User: What is the target, and where does the binder sit on it?

Model: It is a RelE/ParE family toxin from a type II toxin-antitoxin system, or possibly one domain of it. The binder, a nanobody, is modelled against an exposed strand edge and the neighboring helices. All structures and binding outcomes here come from computation, not measurement.

User: The target sequence is MYSLEVERSCEAVIRKRCKKNKVLREALEKKIKQVLVNPHAFKPLRAPLENTWRVHILGSFVLIYDIDEKRKVVRLLKFAHHDEAYD
The starting nanobody is QVQLQESGGGLVQTGGSLRLSCKASGRILDDYVIAWSRQAPGKQREFVASIDWNAPATYYSGSVKGRFTVSRDNAKETVYLQMNDLKPEDSAVYYCAAGKSFLHFLYGSEKVYWGRGTQVTVSS

Structure prediction before any mutation:
Amino acid sequence: MYSLEVERSCEAVIRKRCKKNKVLREALEKKIKQVLVNPHAFKPLRAPLENTWRVHILGSFVLIYDIDEKRKVVRLLKFAHHDEAYD
Amino acid sequence: QVQLQESGGGLVQTGGSLRLSCKASGRILDDYVIAWSRQAPGKQREFVASIDWNAPATYYSGSVKGRFTVSRDNAKETVYLQMNDLKPEDSAVYYCAAGKSFLHFLYGSEKVYWGRGTQVTVSS
């Protein structure tokens, strides 16, 4: 099982988006737990985001993470609305 | 009810190490998470690390970047925070907390039990 690290900028977005949105909070938590069990089960991204992975939350948000296999750590890098994630 | 008592704070030099303990007692449900948060003067309380009470999952703020390790000893009802390579910006009051999800500590849910805190001061 992997541990989770949350980058400061990602943490701030989670705090802002999840503060008053219970449905989003619960969906995000469930997905994060799924990722920690098997982080390689989801879609990897390619350059320029080498060694990164993407999952969707409720169809409208994306969570981007990388994997530090040596430490068995999943690092949450970005949480964003689907339209904003592809700037 | 959940009761939390922190200990192990103190003064340490930059680069040093310190281990905090949180004795957790009372009715701790299987799906509870025990967390460490900290608050420096003039700043808002921030999440540091958490561990599921009865599962292996651990969670960290990027601000501690592999320097801190959370662990537990359920037989002693104690959660630990091992802090290595300490920096002056780590100086804060460290709080132990209990809730049903690590996300509760990020957005400040009212359904969180808090300890009284222990001071950590890192000198340059």
């Amino acid at each position: 099982m992997y541990s989770l690290e949350v980058e400061r900028s990602c943490e701030a977005v989670i705090r802002k988006r999840c503060k008053k949105n219970k449905v989003l909070r619960e969906a995000l938590e469930k997905k994060i737990k799924q990722v920690l069990v098997n982080p390689h089960a989801f879609k990897p991204l390619r350059a320029p985001l080498e060694n990164t992975w993407r999952v969707h939350i409720l169809g409208s948000f994306v969570l981007i993470y990388d994997i530090d296999e040596k430490r068995k750590v999943v690092r949450l890098l970005k949480f964003a609305h689907h339209d904003e994630a592809y700037d | 009810q959940v009761q939390l008592q922190e200990s192990g704070g103190g003064l340490v030099q930059t680069g040093g190490s310190l281990r905090l303990s949180c004795k957790a007692s009372g009715r701790i449900l299987d799906d509870y998470v025990i967390a460490w948060s900290r608050q420096a003067p003039g700043k808002q309380r921030e999440f540091v690390a958490s561990i599921d009470w009865n599962a292996p999952a651990t969670y960290y703020s990027g601000s501690v970047k592999g320097r801190f390790t959370v662990s537990r000893d359920n037989a002693k009802e104690t959660v630990y925070l091992q802090m290595n390579d300490l920096k002056p910006e780590d100086s804060a009051v460290y709080y132990c907390a209990a809730g049903k999800s690590f996300l509760h500590f990020l957005y400040g849910s009212e359904k969180v039990y808090w300890g009284r805190g222990t001071q950590v001061t890192v000198s340059s």
With each chain numbered sequentially, rather than by an antibody scheme, what touches what?

Model: Binder T58, Y60 and G62, in CDR2 and the adjoining framework, form backbone hydrogen bonds with target strand residues L4 and V6. The binder's CDR3 reaches the helices, between target E11 and I32.

User: What does the first step, Y59R in the binder's CDR2, do?

Model: It is predicted to bind more weakly. The tyrosine rests against target L4 and L36, while the arginine variant has no reliable pose. A charge probably suits these leucines poorly.

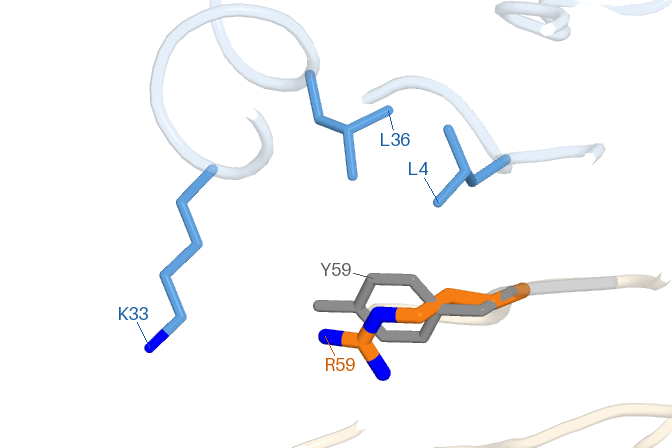
Y59R near target L4, K33 and L36, with the old side chain gray, the new one orange and target residues blue. Here and below, any dashes link polar atoms that lie close in one sampled model; some don't hold up in repeat predictions, and the text doesn't count them.

User: And L103R, in CDR3?

Model: Computed binding goes down sharply. The leucine lies against target R25 and E29, and with arginine the model cannot place the binder confidently. Although E29 offers an opposite charge, the spot may need a nonpolar group.

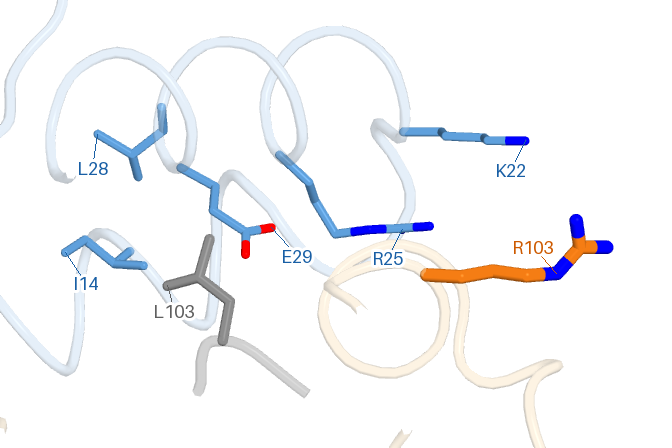
L103R laid onto the earlier pose, with target I14, R25, L28 and E29.

User: What about L106V, further along CDR3?

Model: This is predicted to bind more tightly. The side chain trades contact with target E11 for I14, and the backbone hydrogen bond to R15 stays. Meeting a hydrophobic partner plausibly helps. L106V is carried forward.

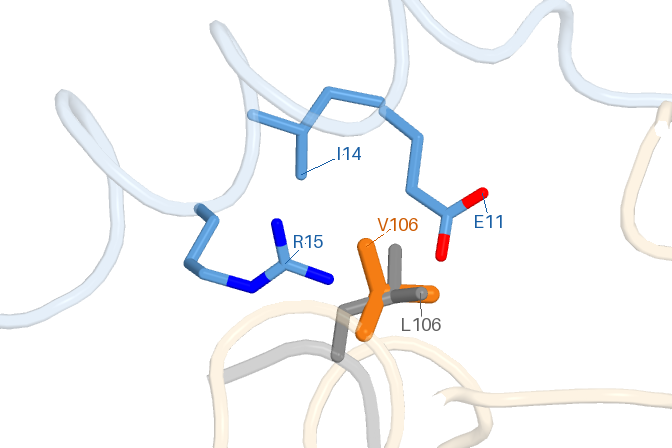
L106V with target E11, I14 and R15.

User: How do Y59R and L103D fare together?

Model: The pair is predicted to bind much worse than the best design so far. Binder Y59 had touched target L4 and L36, and L103 had touched L28 and E29; now no dependable pose emerges. Aspartate could repel E29, but Y59R was already unfavorable, so their shares are unclear.

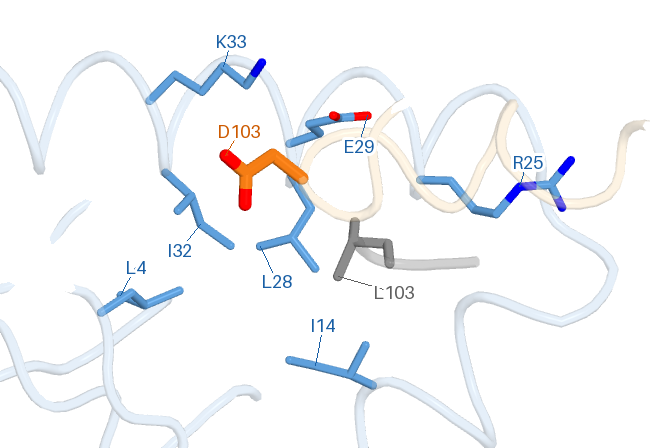
L103D laid onto the earlier pose, with target R25, L28 and E29.

User: And L103I?

Model: Computed binding falls steeply, and the pose becomes uncertain. Isoleucine is as hydrophobic as leucine but branches nearer the backbone, which may disturb the fit against target L28 and E29 in this design.

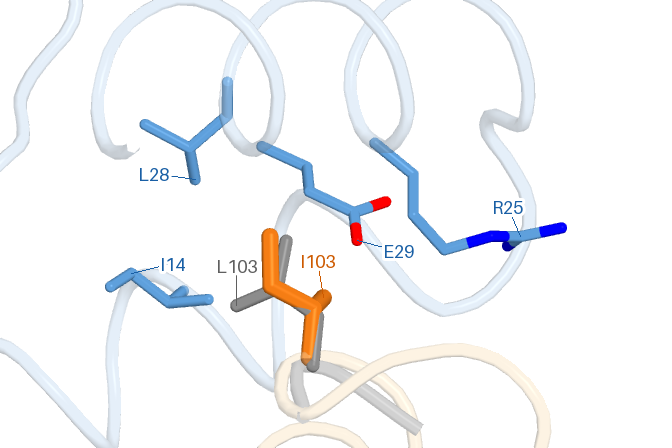
L103I with target I14, R25, L28 and E29.

User: What happens with F102I, next door?

Model: It is predicted to bind far more weakly. The phenylalanine spans target L4 and I32, linking strand and helix. Isoleucine yields no trustworthy pose, perhaps because it cannot reach both.

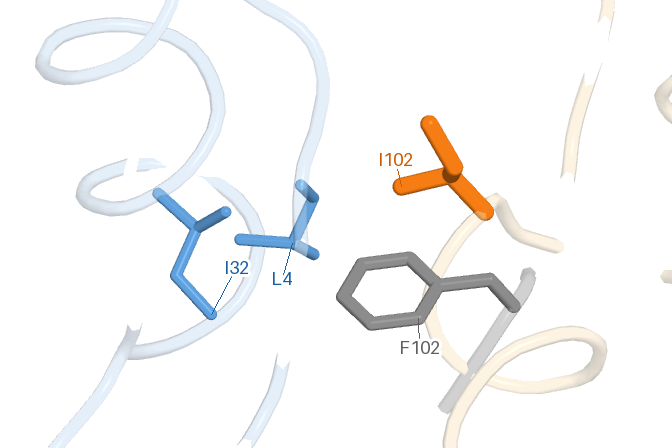
F102I with target L4 and I32.

User: What does A57V do in CDR2?

Model: Computed binding goes down. Alanine has no steady contact, and valine picks up target M1, but binder Y107 loses its packing with target R15 and K19. That distant loss may outweigh the local gain.

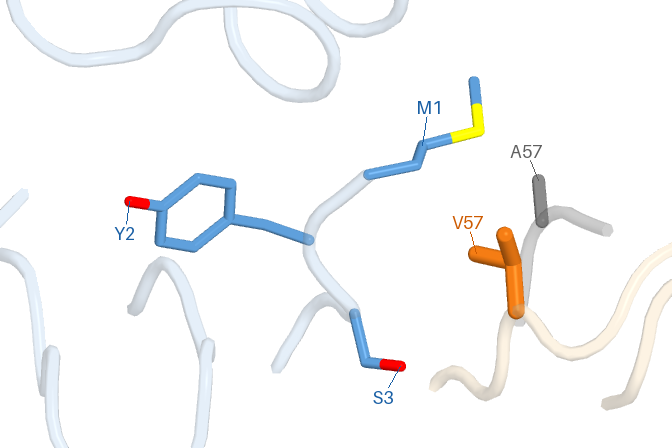
A57V with target M1, Y2 and S3.

User: And Y59F?

Model: It is predicted to bind worse. Phenylalanine lacks only the hydroxyl and still touches target L4 and L36, so the contacts do not explain the drop.

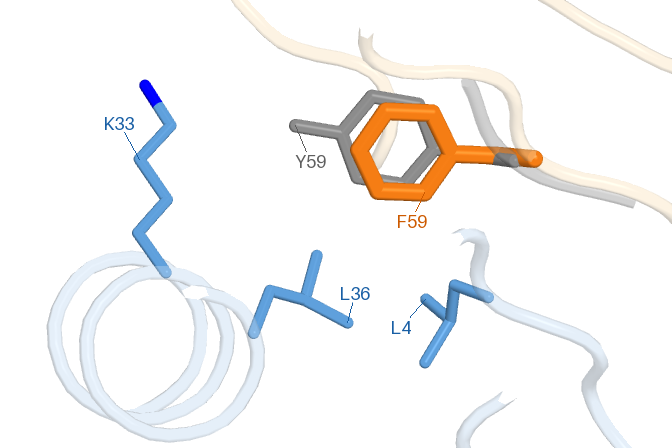
Y59F with target L4, K33 and L36.

User: How about Y59W?

Model: Computed binding goes down a long way. Where tyrosine fits against target L4 and L36, tryptophan leaves the binder without a credible placement. Its double ring may be too bulky beside the paired strands.

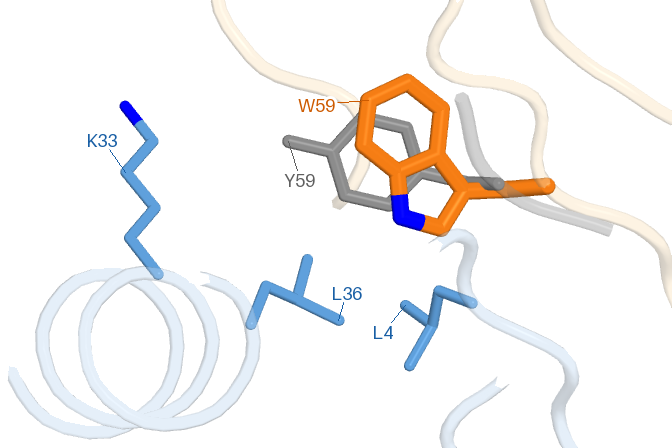
Y59W with target L4, K33 and L36.

User: What comes of Y107F, in CDR3?

Model: The variant is predicted to bind much more weakly. Tyrosine lies against target R15, C18, K19 and R25 and hydrogen bonds to R25. With phenylalanine the pose is uncertain, suggesting that the hydroxyl helps anchor the loop.

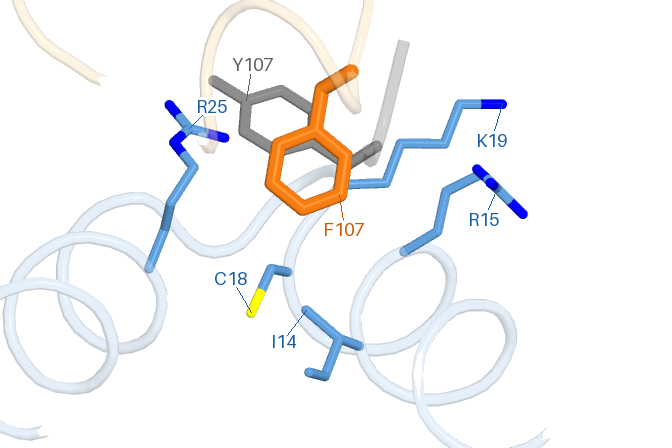
Y107F with target R15, C18, K19 and R25.

User: And Y59V?

Model: Computed binding goes up. Valine keeps target L4 and gives up L36. Elsewhere, binder L103 gains target I14, while binder Y107 loses R15. A compact, branched residue that favors strand structure may suit this stretch of paired backbone. Y59V joins L106V in the best design so far.

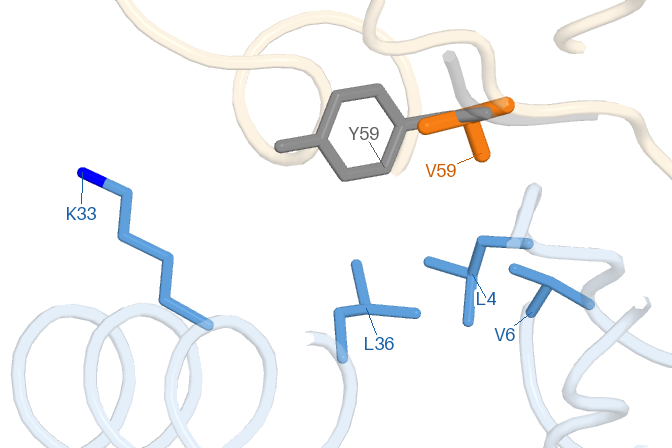
Y59V with target L4, V6, K33 and L36.

User: What about A57V and L103I together on that design?

Model: They are predicted to bind better. Binder V57 only grazes target M1 and L36, where alanine had no steady contact. Position 103 exchanges target I14 for R25 while keeping L28 and E29, and binder S101 gains packing against E29.

Each mutation was unfavorable alone while position 59 was tyrosine. The reversal could reflect their pairing, the new V59 or both, so neither earns the credit. Both are kept.

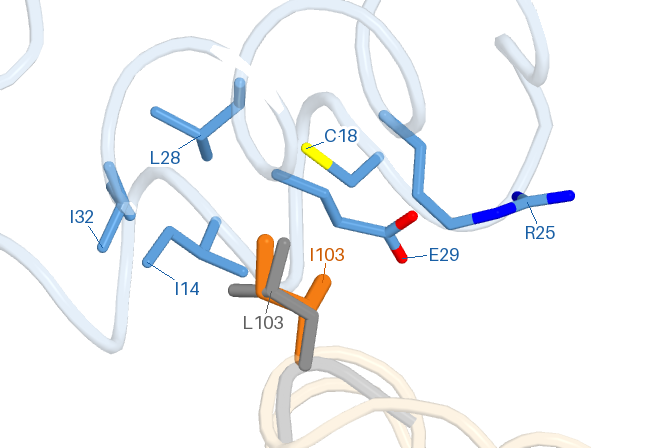
L103I with target I14, R25, L28 and E29.

User: What does F102I do in this background?

Model: Computed binding drops heavily, again without a reliable pose. The phenylalanine now touches target V6 as well as L4 and I32. The same result in both backgrounds suggests that this hydrophobic patch needs the broad ring.

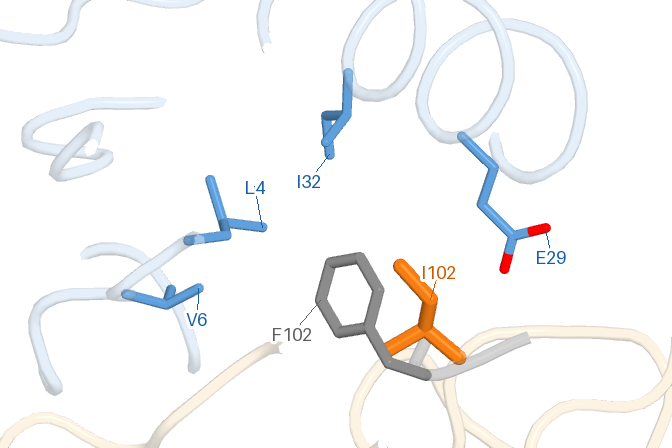
F102I with target L4, V6 and I32.

User: And V106Y?

Model: Predicted binding is about unchanged. Tyrosine keeps target E11 and I14 and restores the backbone hydrogen bond to R15, which valine lacks in this design. Binder I103 gains target C18 and binder H104 settles against R25, but S101 loses its packing on E29. These shifts may cancel, and valine stays.

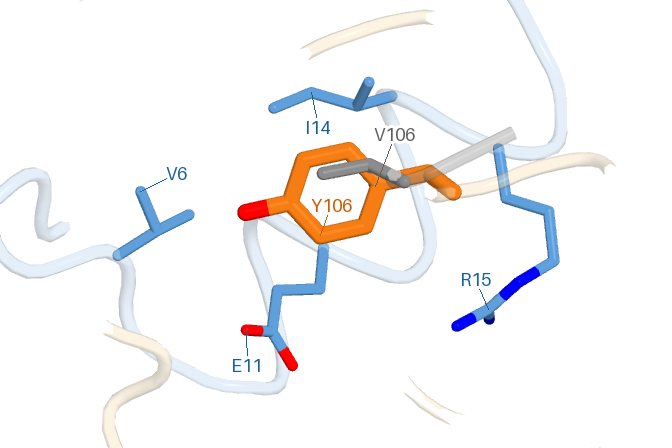
V106Y with target E11, I14 and R15.

User: How does Y107H fare?

Model: It is predicted to bind far worse. Histidine still touches target R15, C18, K19 and R25, but the hydrogen bond to R25 is gone. Binder S109 gains a hydrogen bond to the K19 backbone, and binder E110 a salt bridge with R25, apparently without compensating. As with phenylalanine, the missing hydroxyl is the likely cause.

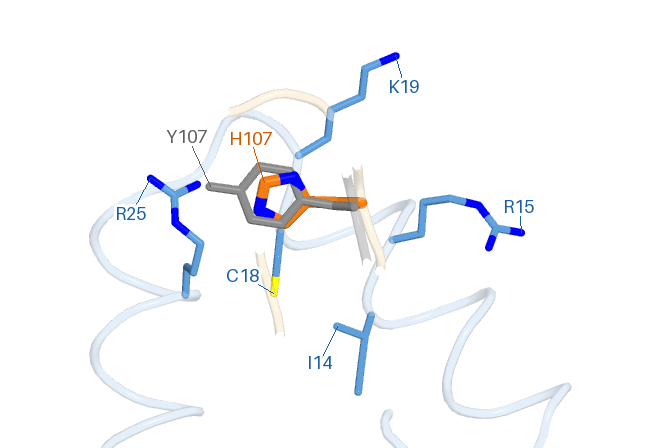
Y107H with target R15, C18, K19 and R25.

User: What about V106Y with G108P?

Model: Computed binding goes down. Tyrosine adds target R15 to the E11 and I14 contacts, and neither glycine nor proline at 108 steadily touches the target. Since V106Y alone was neutral, proline is the likelier cause, perhaps by restricting the CDR3 backbone.

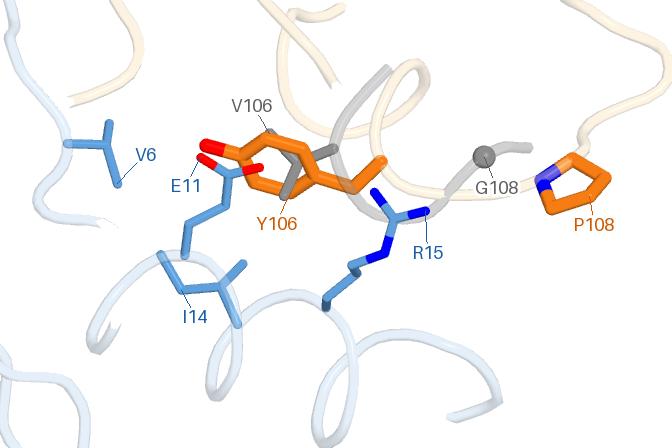
V106Y and G108P with target E11, I14 and R15.

User: And F102I with V106Y?

Model: This combination is predicted to bind much more weakly. Binder F102 had covered target L4, V6 and I32, and V106 had met E11 and I14; the variant has no convincing pose. The single mutations point to F102I, and a ring at 106 does not appear to replace the one at 102.

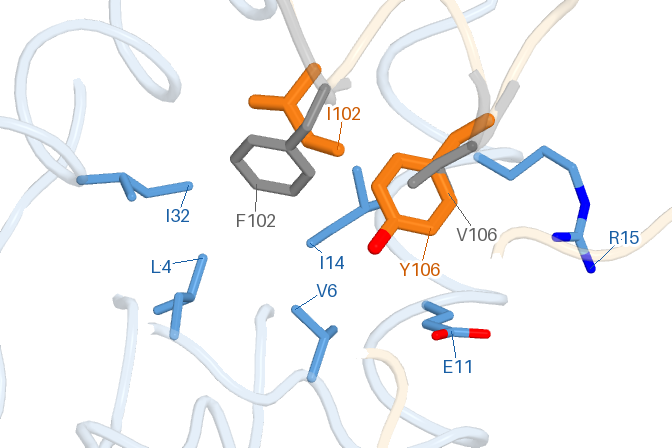
F102I and V106Y with target L4, V6, E11, I14 and I32.

User: What does V59L do?

Model: Computed binding falls sharply. Valine sits against target L4, whereas leucine gives no dependable placement. Leucine is longer and branches farther from the backbone, so shape seems to matter here beyond hydrophobicity.

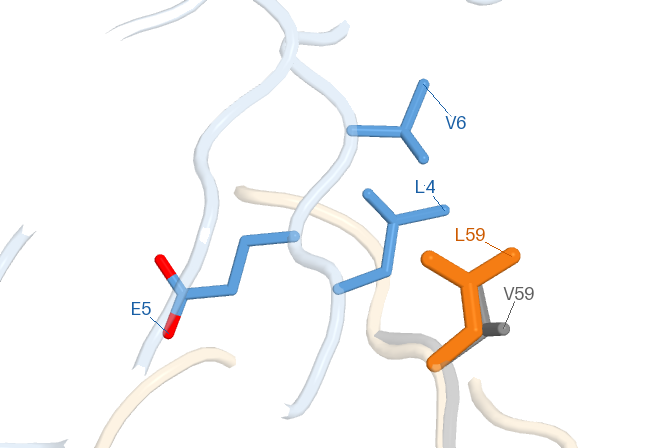
V59L laid onto the earlier pose, with target L4, E5 and V6.

User: And H104A, in CDR3?

Model: It is predicted to bind worse. Histidine only brushes target R25 and E29, and alanine makes no steady contact. Binder V106 gains target R15, but I103 loses R25, so the histidine may help position its neighbor.

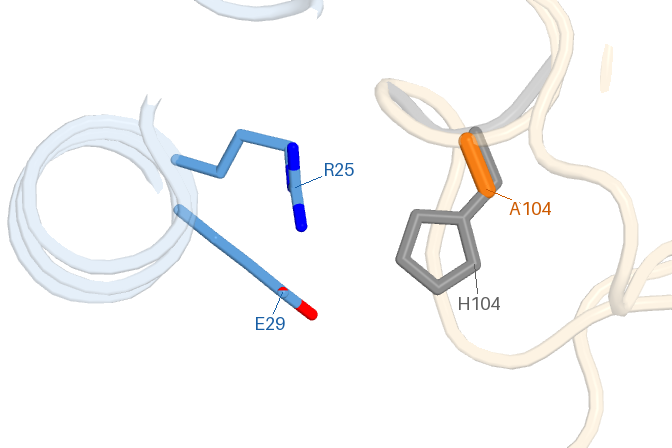
H104A with target R25 and E29.

User: Which design comes out best overall?

Model: The one carrying A57V, Y59V, L103I and L106V. It is predicted to bind far better than the start, with moderate confidence in the modelled interface.

Its sequence is QVQLQESGGGLVQTGGSLRLSCKASGRILDDYVIAWSRQAPGKQREFVASIDWNAPVTVYSGSVKGRFTVSRDNAKETVYLQMNDLKPEDSAVYYCAAGKSFIHFVYGSEKVYWGRGTQVTVSS

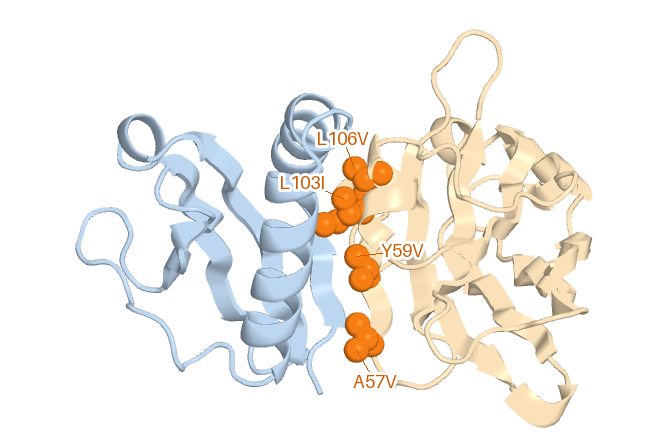
The final complex, with the target pale blue, the binder pale orange and side chains that differ from the start as orange spheres.

User: So what does this target want from a binder?

Model: The predictions favor backbone pairing of binder T58, Y60 and G62 with target L4 and V6, with a compact valine at 59. Arginine, leucine, phenylalanine and tryptophan all fare poorly there.

In CDR3, they favor phenylalanine at 102 over target L4, V6 and I32, and tyrosine at 107, hydrogen bonded to target R25. Position 103 suits an aliphatic side chain against target L28 and E29, with isoleucine favored only alongside V57 and V59. Position 106 accepts valine or tyrosine against target E11 and I14.

The changes to avoid, on these predictions, are a charge at 103, isoleucine at 102, loss of the hydroxyl at 107, alanine at 104 and probably proline at 108.